# A minibinder for the head decoration protein of Paenibacillaceae

The target was the head decoration protein from Paenibacillaceae.

Target sequence: MGTISTQFASSDDRTFFGGTEVTPLTTSVKLASGQGVLYKGALLGKVTESGDYKLVDGTAEDGSEVALFVLATPEVDTSTTDLVAVAYKTGIFNRDALYVAEGDAVDKHADELREVNIHYKTDY

Starting binder: SNPYEMEQLIKLLAKIQKIMQEAKATGDQALIDEIKRLLKENPEILPEAVPLFEEIIAKIEAQ

Modelled complex:
């Protein structure tokens, strides 16, 4: 039987956040089905027509090309149903922890993220 | 937000997600009723999230 320990700050938190100057506030979002498995750090954009959130893809034309939130839930399997998840609406993140759709790039979304008080930085 | 409260919310959402996926696969109203009970009985689920769940439930009930 292992010892149960309480952790207030984990190594995961230190590699996920890039700073403390902006408090990481959270919200609940509905993720659209059909995106497979999404992980913490996914940039999320809102589909204008449905209000559902998708992994940001800069080539999209439905509104989800604009990054708005960062997925906070560690793992969400969207394969069969829409799901409710937790996302950060503000904060300072580690650039290396963030991701977007294949073929896109996180840095292409920096300006729109800044407009909603989401920032990131690297260890350089 | 409080890291403990966020962790508890994430765990609750994961539980609801599993029930929701089974409800969609089977059409079992008892599972949908269980989701509705969990939404009512767990204050960690903020009022602004309730309409999001109701949208999902409505789609499952309509299939």
């Amino acid at each position: 039987m292992g010892t149960i320990s309480t952790q207030f700050a984990s190594s995961d938190d230190r590699t996920f956040f890039g700073g403390t100057e902006v408090t990481p506030l959270t919200t609940s979002v509905k993720l659209a089905s059909g995106q497979g498995v999404l992980y913490k750090g996914a940039l999320l954009g809102k589909v204008t027509e449905s209000g559902d959130y998708k992994l940001v893809d800069g080539t999209a034309e439905d509104g989800s090309e604009v990054a708005l939130f960062v997925l906070a839930t560690p793992e969400v399997d969207t394969s069969t149903t829409d799901l409710v998840a937790v996302a950060y609406k503000t904060g300072i993140f580690n650039r290396d922890a963030l991701y977007v759709a294949e073929g896109d790039a996180v840095d292409k979304h920096a300006d729109e993220l800044r407009e909603v008080n989401i920032h990131y930085k690297t260890d350089y | 937000s409080n890291p403990y409260e966020m962790e508890q919310l994430i765990k609750l959402l994961a539980k609801i997600q599993k029930i929701m996926q089974e409800a969609k696969a089977t059409g079992d109203q008892a599972l949908i009723d269980e989701i509705k009970r969990l939404l009512k009985e767990n204050p960690e689920i903020l009022p602004e999230a309730v309409p999001l769940f109701e949208e999902i439930i409505a789609k499952i009930e309509a299939q």

All structures and outcomes described here were computed rather than measured, and real binding may differ.

## The target's Lys30 patch and Val84–Val86 strand

Carrying Leu52→Asp and Glu55→Thr, the binder was predicted to bind far more weakly than the starting design, which served as the template (the best design so far). Leu52 had rested against target Val29 and Lys30, and Glu55 had formed a salt bridge with that lysine. The variant could not be placed reliably, plausibly because it gave up both a nonpolar contact and a charge pair.

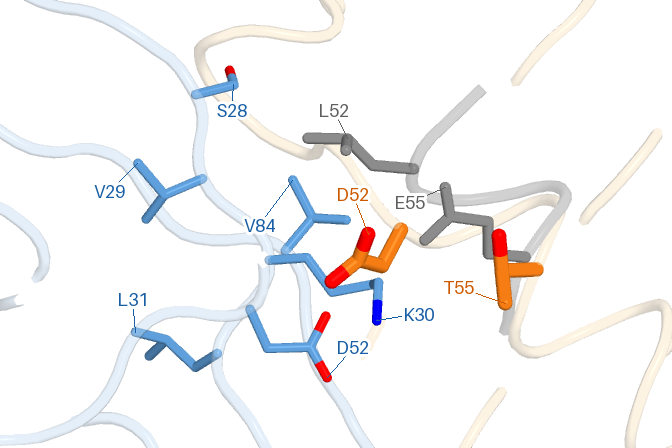
Leu52→Asp and Glu55→Thr overlaid on the template's pose near target Val29, Lys30 and Asp52, with old side chains gray, new ones orange and target residues blue. Dashes in these pictures mark polar contacts in a single prediction; some don't hold up in repeat predictions, and the text doesn't count them.

With Leu13→Thr and Glu55→Asp in place, the modelled binder fell far short of the template. Asp55 kept the salt bridge to target Lys30, while Thr13 reached target Val84 but no longer Ala85. A small polar residue was probably a poor substitute for leucine on this nonpolar surface.

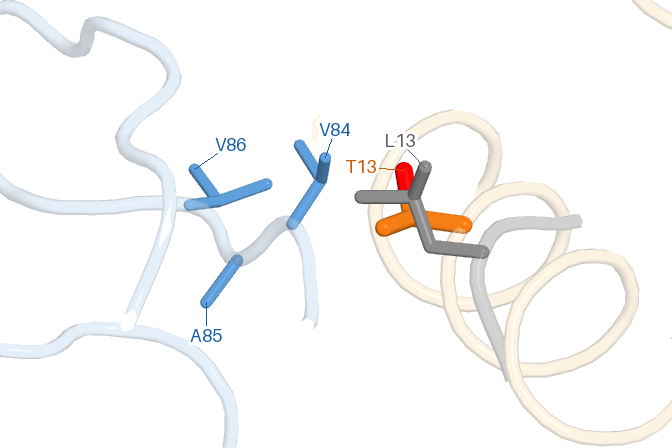
Leu13→Thr beside target Val84, Ala85 and Val86.

Predicted binding under Ile10→Gln and Ile56→Asn was severely impaired. Ile10 had covered target Thr73, Pro74 and Val86, and Ile56 had met target Lys30, Asp82 and Leu83. In a shifted pose, Gln10 kept Pro74 and hydrogen-bonded to the target's Ala72 backbone, while Asn56 bonded to Lys30. These bonds apparently did not repay the lost packing.

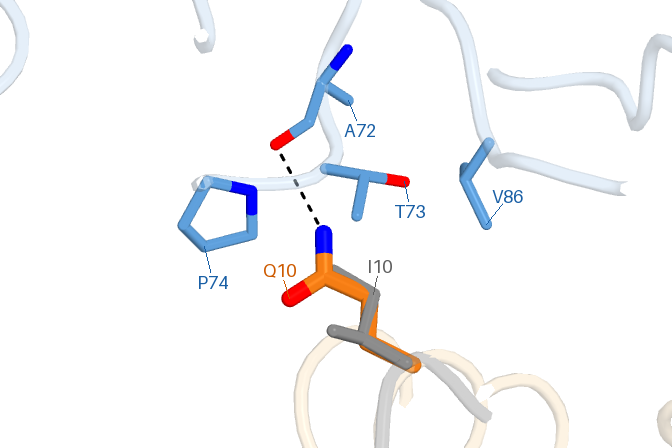
Ile10→Gln beside target Ala72, Thr73, Pro74 and Val86.

The Leu9→Ala and Leu13→His mutations were predicted to hurt. Ala9 lost leucine's contact with target Val86, and His13 only grazed the strand where Leu13 had held target Val84 and Ala85. Both changes probably left this hydrophobic stretch less well covered.

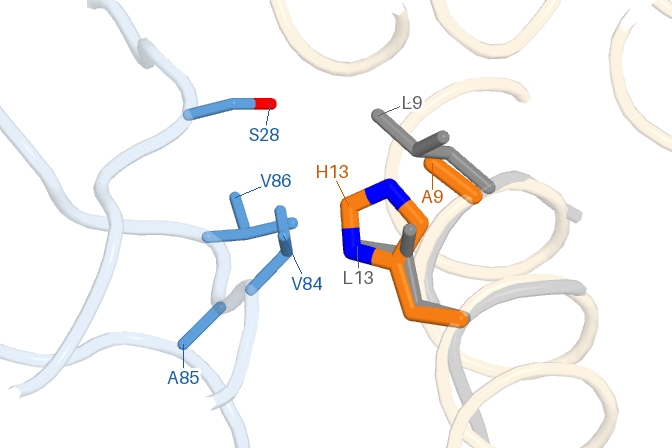
Leu13→His and Leu9→Ala near target Ser28, Val84, Ala85 and Val86.

## The target's loops at Pro74 and Thr81

Carrying Ser1→Asp and Ile10→Val, the binder formed a weaker computed interaction than the template. Position 1 merely brushed target Thr26 either way. Val10 kept target Pro74 but lost Thr73 and Val86, suggesting that this site needed reach as well as hydrophobicity.

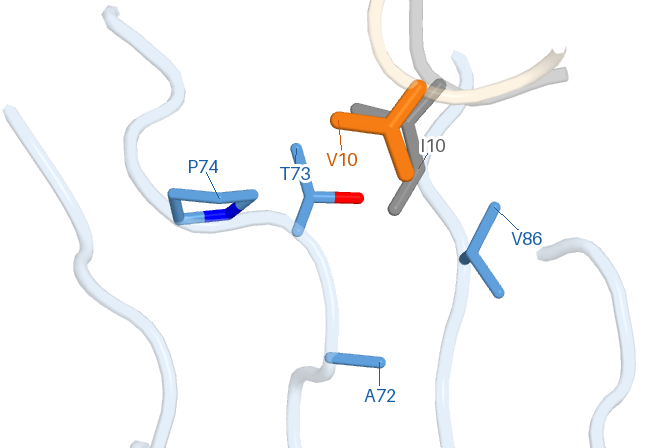
Ile10→Val beside target Thr73, Pro74 and Val86.

With Leu9→Ala and Lys24→Leu, the binder was expected to underperform the template by a wide margin. Binder positions 6 and 9 both lost target Val86. Leu24 still touched target Thr81 but, lacking an amino group, could not replace lysine's hydrogen bond to the Thr80 backbone.

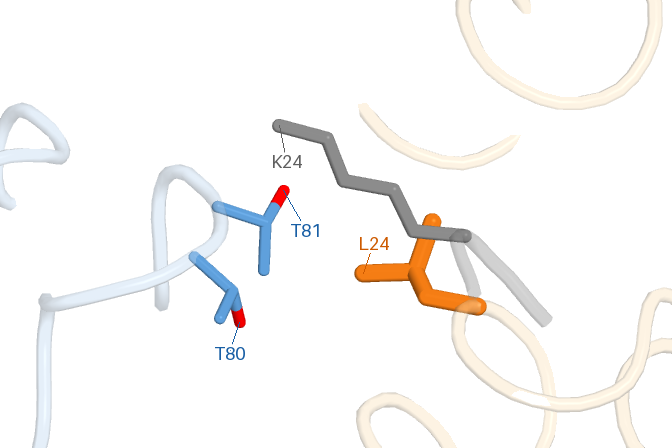
Lys24→Leu beside target Thr80 and Thr81.

Modelled binding under Glu55→Asp and Ile56→Asn was greatly impaired. The pose shifted, the salt bridge from position 55 to target Lys30 disappeared, and Asn56 traded isoleucine's packing for a hydrogen bond to the target's Asp82 backbone. Both Asn56 variants had moved, suggesting that a nonpolar residue here helped seat the binder.

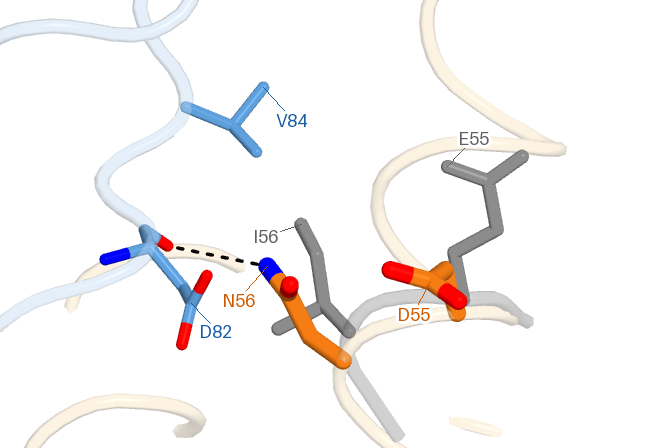
Ile56→Asn and Glu55→Asp near target Asp82 and Val84, with the old binder overlaid on the new pose.

## Around target Leu83 and Val84

The Leu13→Ile and Gln21→Ile mutations were predicted to help, and this variant became the template. Gln21 had hydrogen-bonded to the target's Asp77 backbone, whereas Ile21 lay against target Leu83. Ile13 kept target Val84 but lost Ala85, and binder Glu48 gained a hydrogen bond to the target's Ser28 backbone. Burying Leu83 may have outweighed the losses, although neither mutation was tested alone.

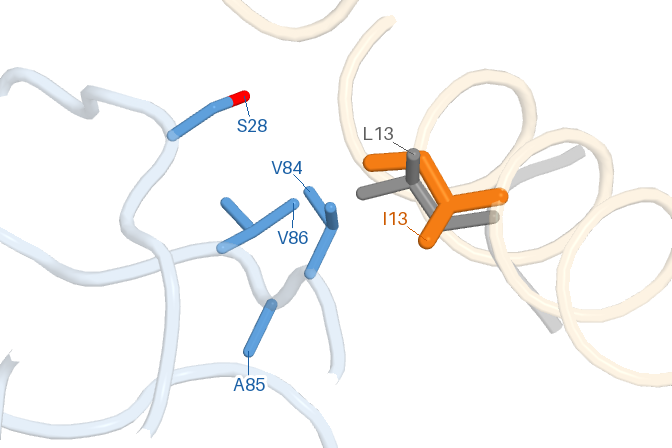
Leu13→Ile near target Ser28, Val84, Ala85 and Val86.

Carrying Met20→Trp and Ala49→Asn, the binder had a far weaker predicted interaction than the new template. Met20 had skimmed target Asp82 and Leu83, and Ala49 had lain just within reach of target Ser28 and Val84. No dependable pose emerged, so crowding by the larger side chains was only a possible explanation.

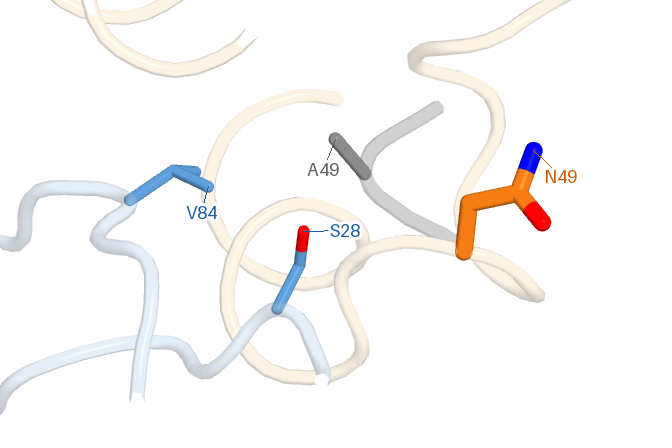
Ala49→Asn overlaid on the template's pose near target Ser28 and Val84.

With Pro3→Asp and Phe53→Tyr in place, the modelled binder roughly matched the template, which was retained. Asp3 made no lasting contact, and Tyr53 met target Val84 as phenylalanine had. The shared aromatic ring probably sufficed, even though binder Ile13 slipped off Val84.

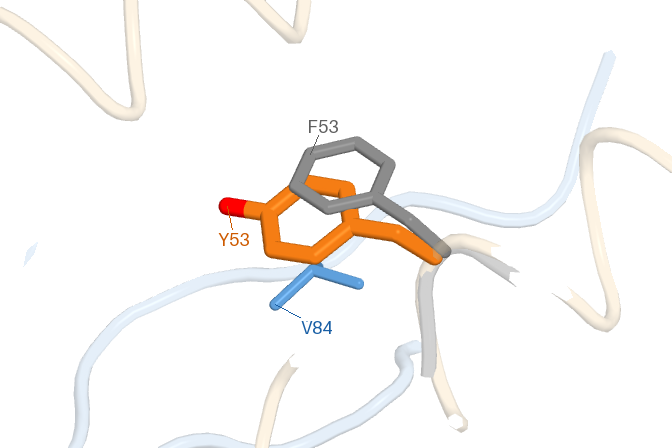
Phe53→Tyr beside target Val84.

Predicted binding under Asn2→Gln and Ile56→Val was essentially preserved, and neither mutation was adopted. Position 2 stayed out of the interface. Val56 lost target Leu83 but kept Lys30 and Asp82, suggesting that nonpolar character mattered more here than full length.

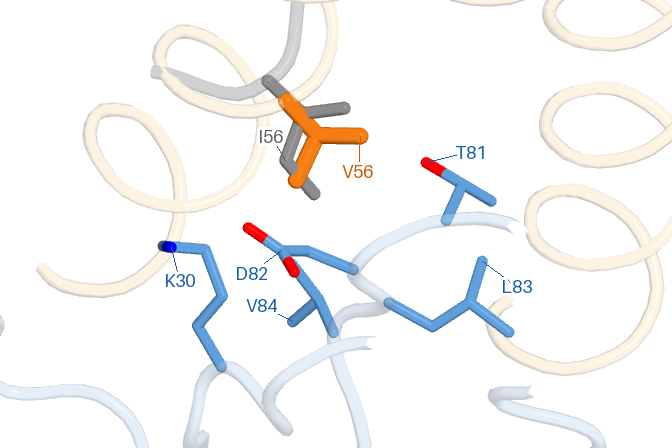
Ile56→Val near target Lys30, Asp82 and Leu83.

## The target's Ser28 strand and Thr80–Val84 segment

The Lys24→Arg and Ala49→Ile mutations hurt computed binding. Arg24 exchanged the backbone bond at target Thr80 for a hydrogen bond to Thr81 and a salt bridge with Asp82, while Ile49 reached target Ser28. However, binder Ile21 lost target Leu83 and binder Glu48 lost target Thr27, which may have cost more than the new contacts supplied.

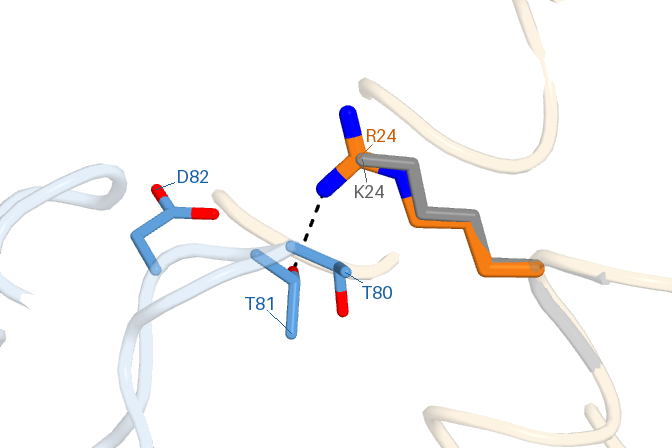
Lys24→Arg beside target Thr80, Thr81 and Asp82.

Carrying Pro3→Ser and Leu52→Trp, the binder was expected to bind far more weakly than the template. Pro3 had contributed little contact, but Leu52 had bridged the target's Ser28–Lys30 strand and Val84. Trp52 lost Val84, and the bonds from binder Glu48 and Glu55 to target Ser28 and Lys30 vanished. The bulky indole probably disturbed its neighbours.

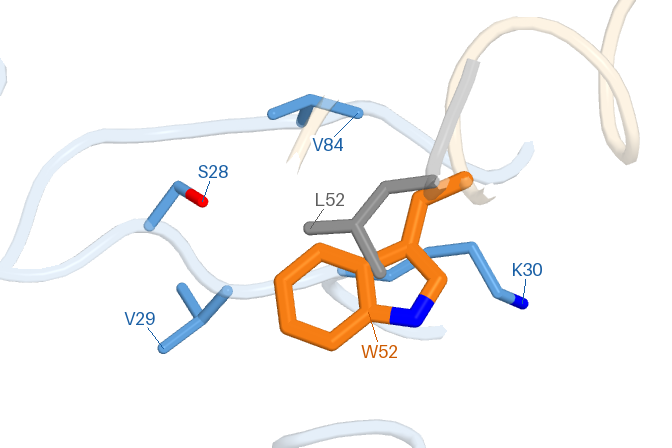
Leu52→Trp near target Ser28, Val29, Lys30 and Val84.

With Ile13→Leu and Gln17→Asn, the binder was predicted to outbind the template and replaced it, keeping Ile21. The restored Leu13 reached target Ala85 as well as Val84. Asn17 retained glutamine's contact with target Leu83 and its hydrogen bond to the Val84 backbone, though binder Lys24 lost its bond to target Thr80. Wider coverage by leucine, or a shorter and less flexible amide, could explain the gain.

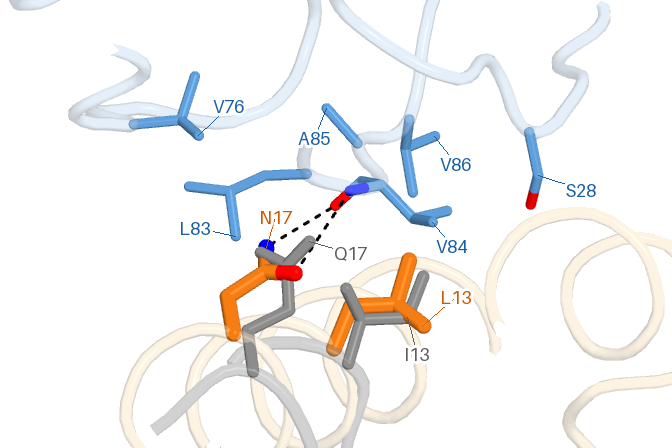
Gln17→Asn and Ile13→Leu near target Leu83, Val84 and Ala85.

Modelled binding under Pro3→Thr and Lys24→Gln was about the same, and the template stood. Thr3 lost proline's contact with target Gln7, while Gln24 touched target Thr81 as lysine had. Neither the proline nor the positive charge appeared essential.

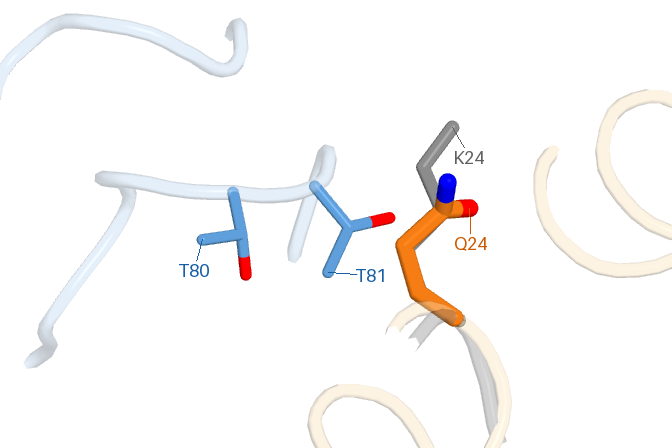
Lys24→Gln beside target Thr80 and Thr81.

The Asn17→Arg and Glu48→Ala mutations were predicted to hurt badly. Asn17 had hydrogen-bonded to the target's Val84 backbone, and Glu48 to target Thr27 and the Ser28 backbone. The variant's placement was uncertain, perhaps because polar anchors on two strands were removed together.

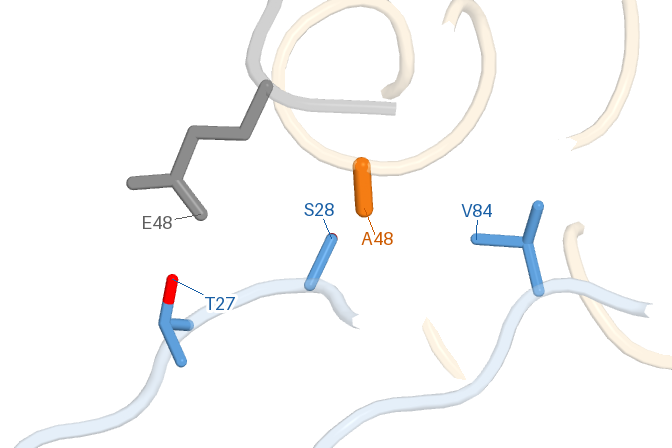
Glu48→Ala overlaid on the template's pose near target Thr27, Ser28 and Val84.

Carrying Met20→His and Lys59→Glu, the binder roughly equalled the template in predicted strength and did not replace it. His20 traded methionine's contact with target Leu83 for one with Thr81 and a hydrogen bond to the Asp82 backbone. Glu59 put a like charge beside target Asp82, where lysine had formed a salt bridge. Gain and loss may have cancelled.

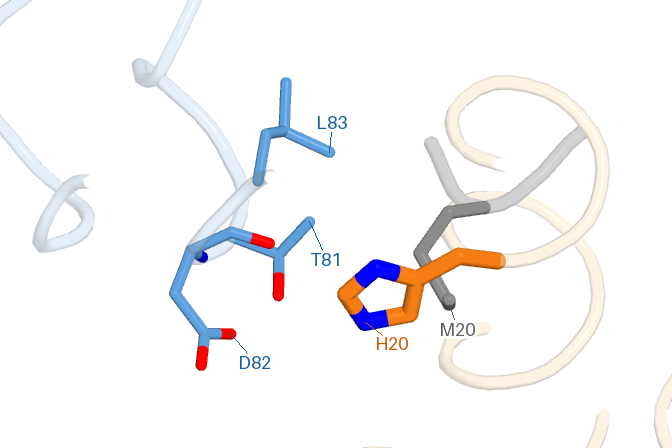
Met20→His beside target Thr81, Asp82 and Leu83.

With Ile21→Ala and Phe53→Trp in place, the modelled binder underperformed the template. Ala21 no longer reached target Leu83. Trp53 touched that leucine in addition to target Val84 but apparently did not compensate, consistent with a useful role for Ile21.

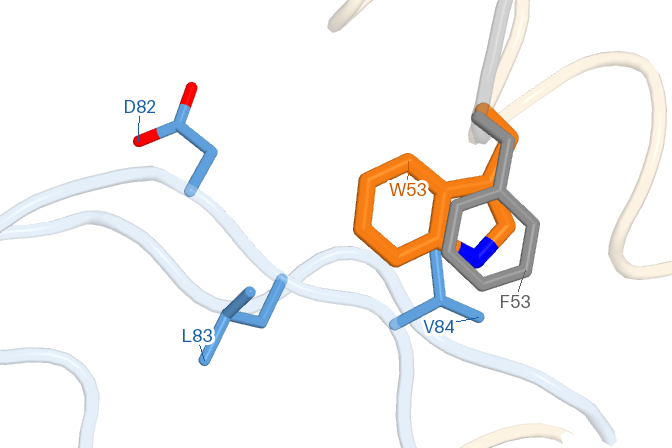
Phe53→Trp near target Asp82, Leu83 and Val84.

## The interface as a whole

The best design differed from the start by Gln17→Asn and Gln21→Ile. It was predicted to bind far better, with a confidently modelled interface.

Final binder: SNPYEMEQLIKLLAKINKIMIEAKATGDQALIDEIKRLLKENPEILPEAVPLFEEIIAKIEAQ

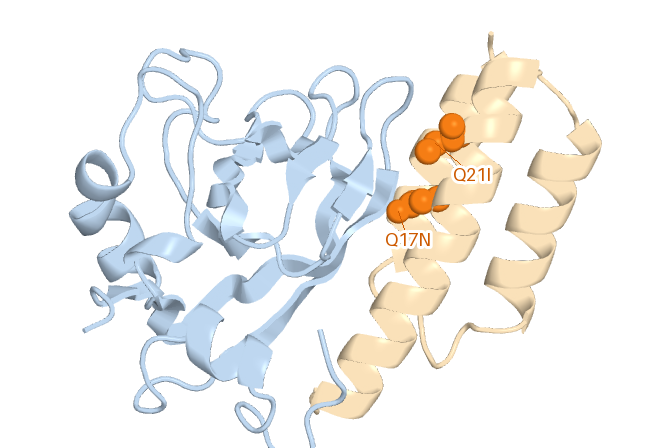
The final complex, with the target pale blue, the binder pale orange and the side chains changed by Gln17→Asn and Gln21→Ile as orange spheres.

Because mutations came in pairs, the preferences of single positions remained inferences. On the binder's first helix, the predictions favored substantial aliphatic side chains: Leu9, Ile10, Leu13 and Ile21 covered the target's Pro74 and Leu83–Val86 strand. On the third helix, they favored leucine at 52, phenylalanine or tyrosine at 53, and isoleucine or valine at 56, facing target Lys30 and the Asp82–Val84 segment.

Around this core, they favored an amide at binder position 17 for the target's Val84 backbone, binder Glu48 for target Thr27 and Ser28, and binder Glu55 for target Lys30. Binder positions 2, 3, 20, 24 and 59 tolerated some substitutions. The predictions argued against shortening positions 9, 10 or 21, placing polar residues at 10, 13, 52 or 56, and enlarging Ala49 or Leu52.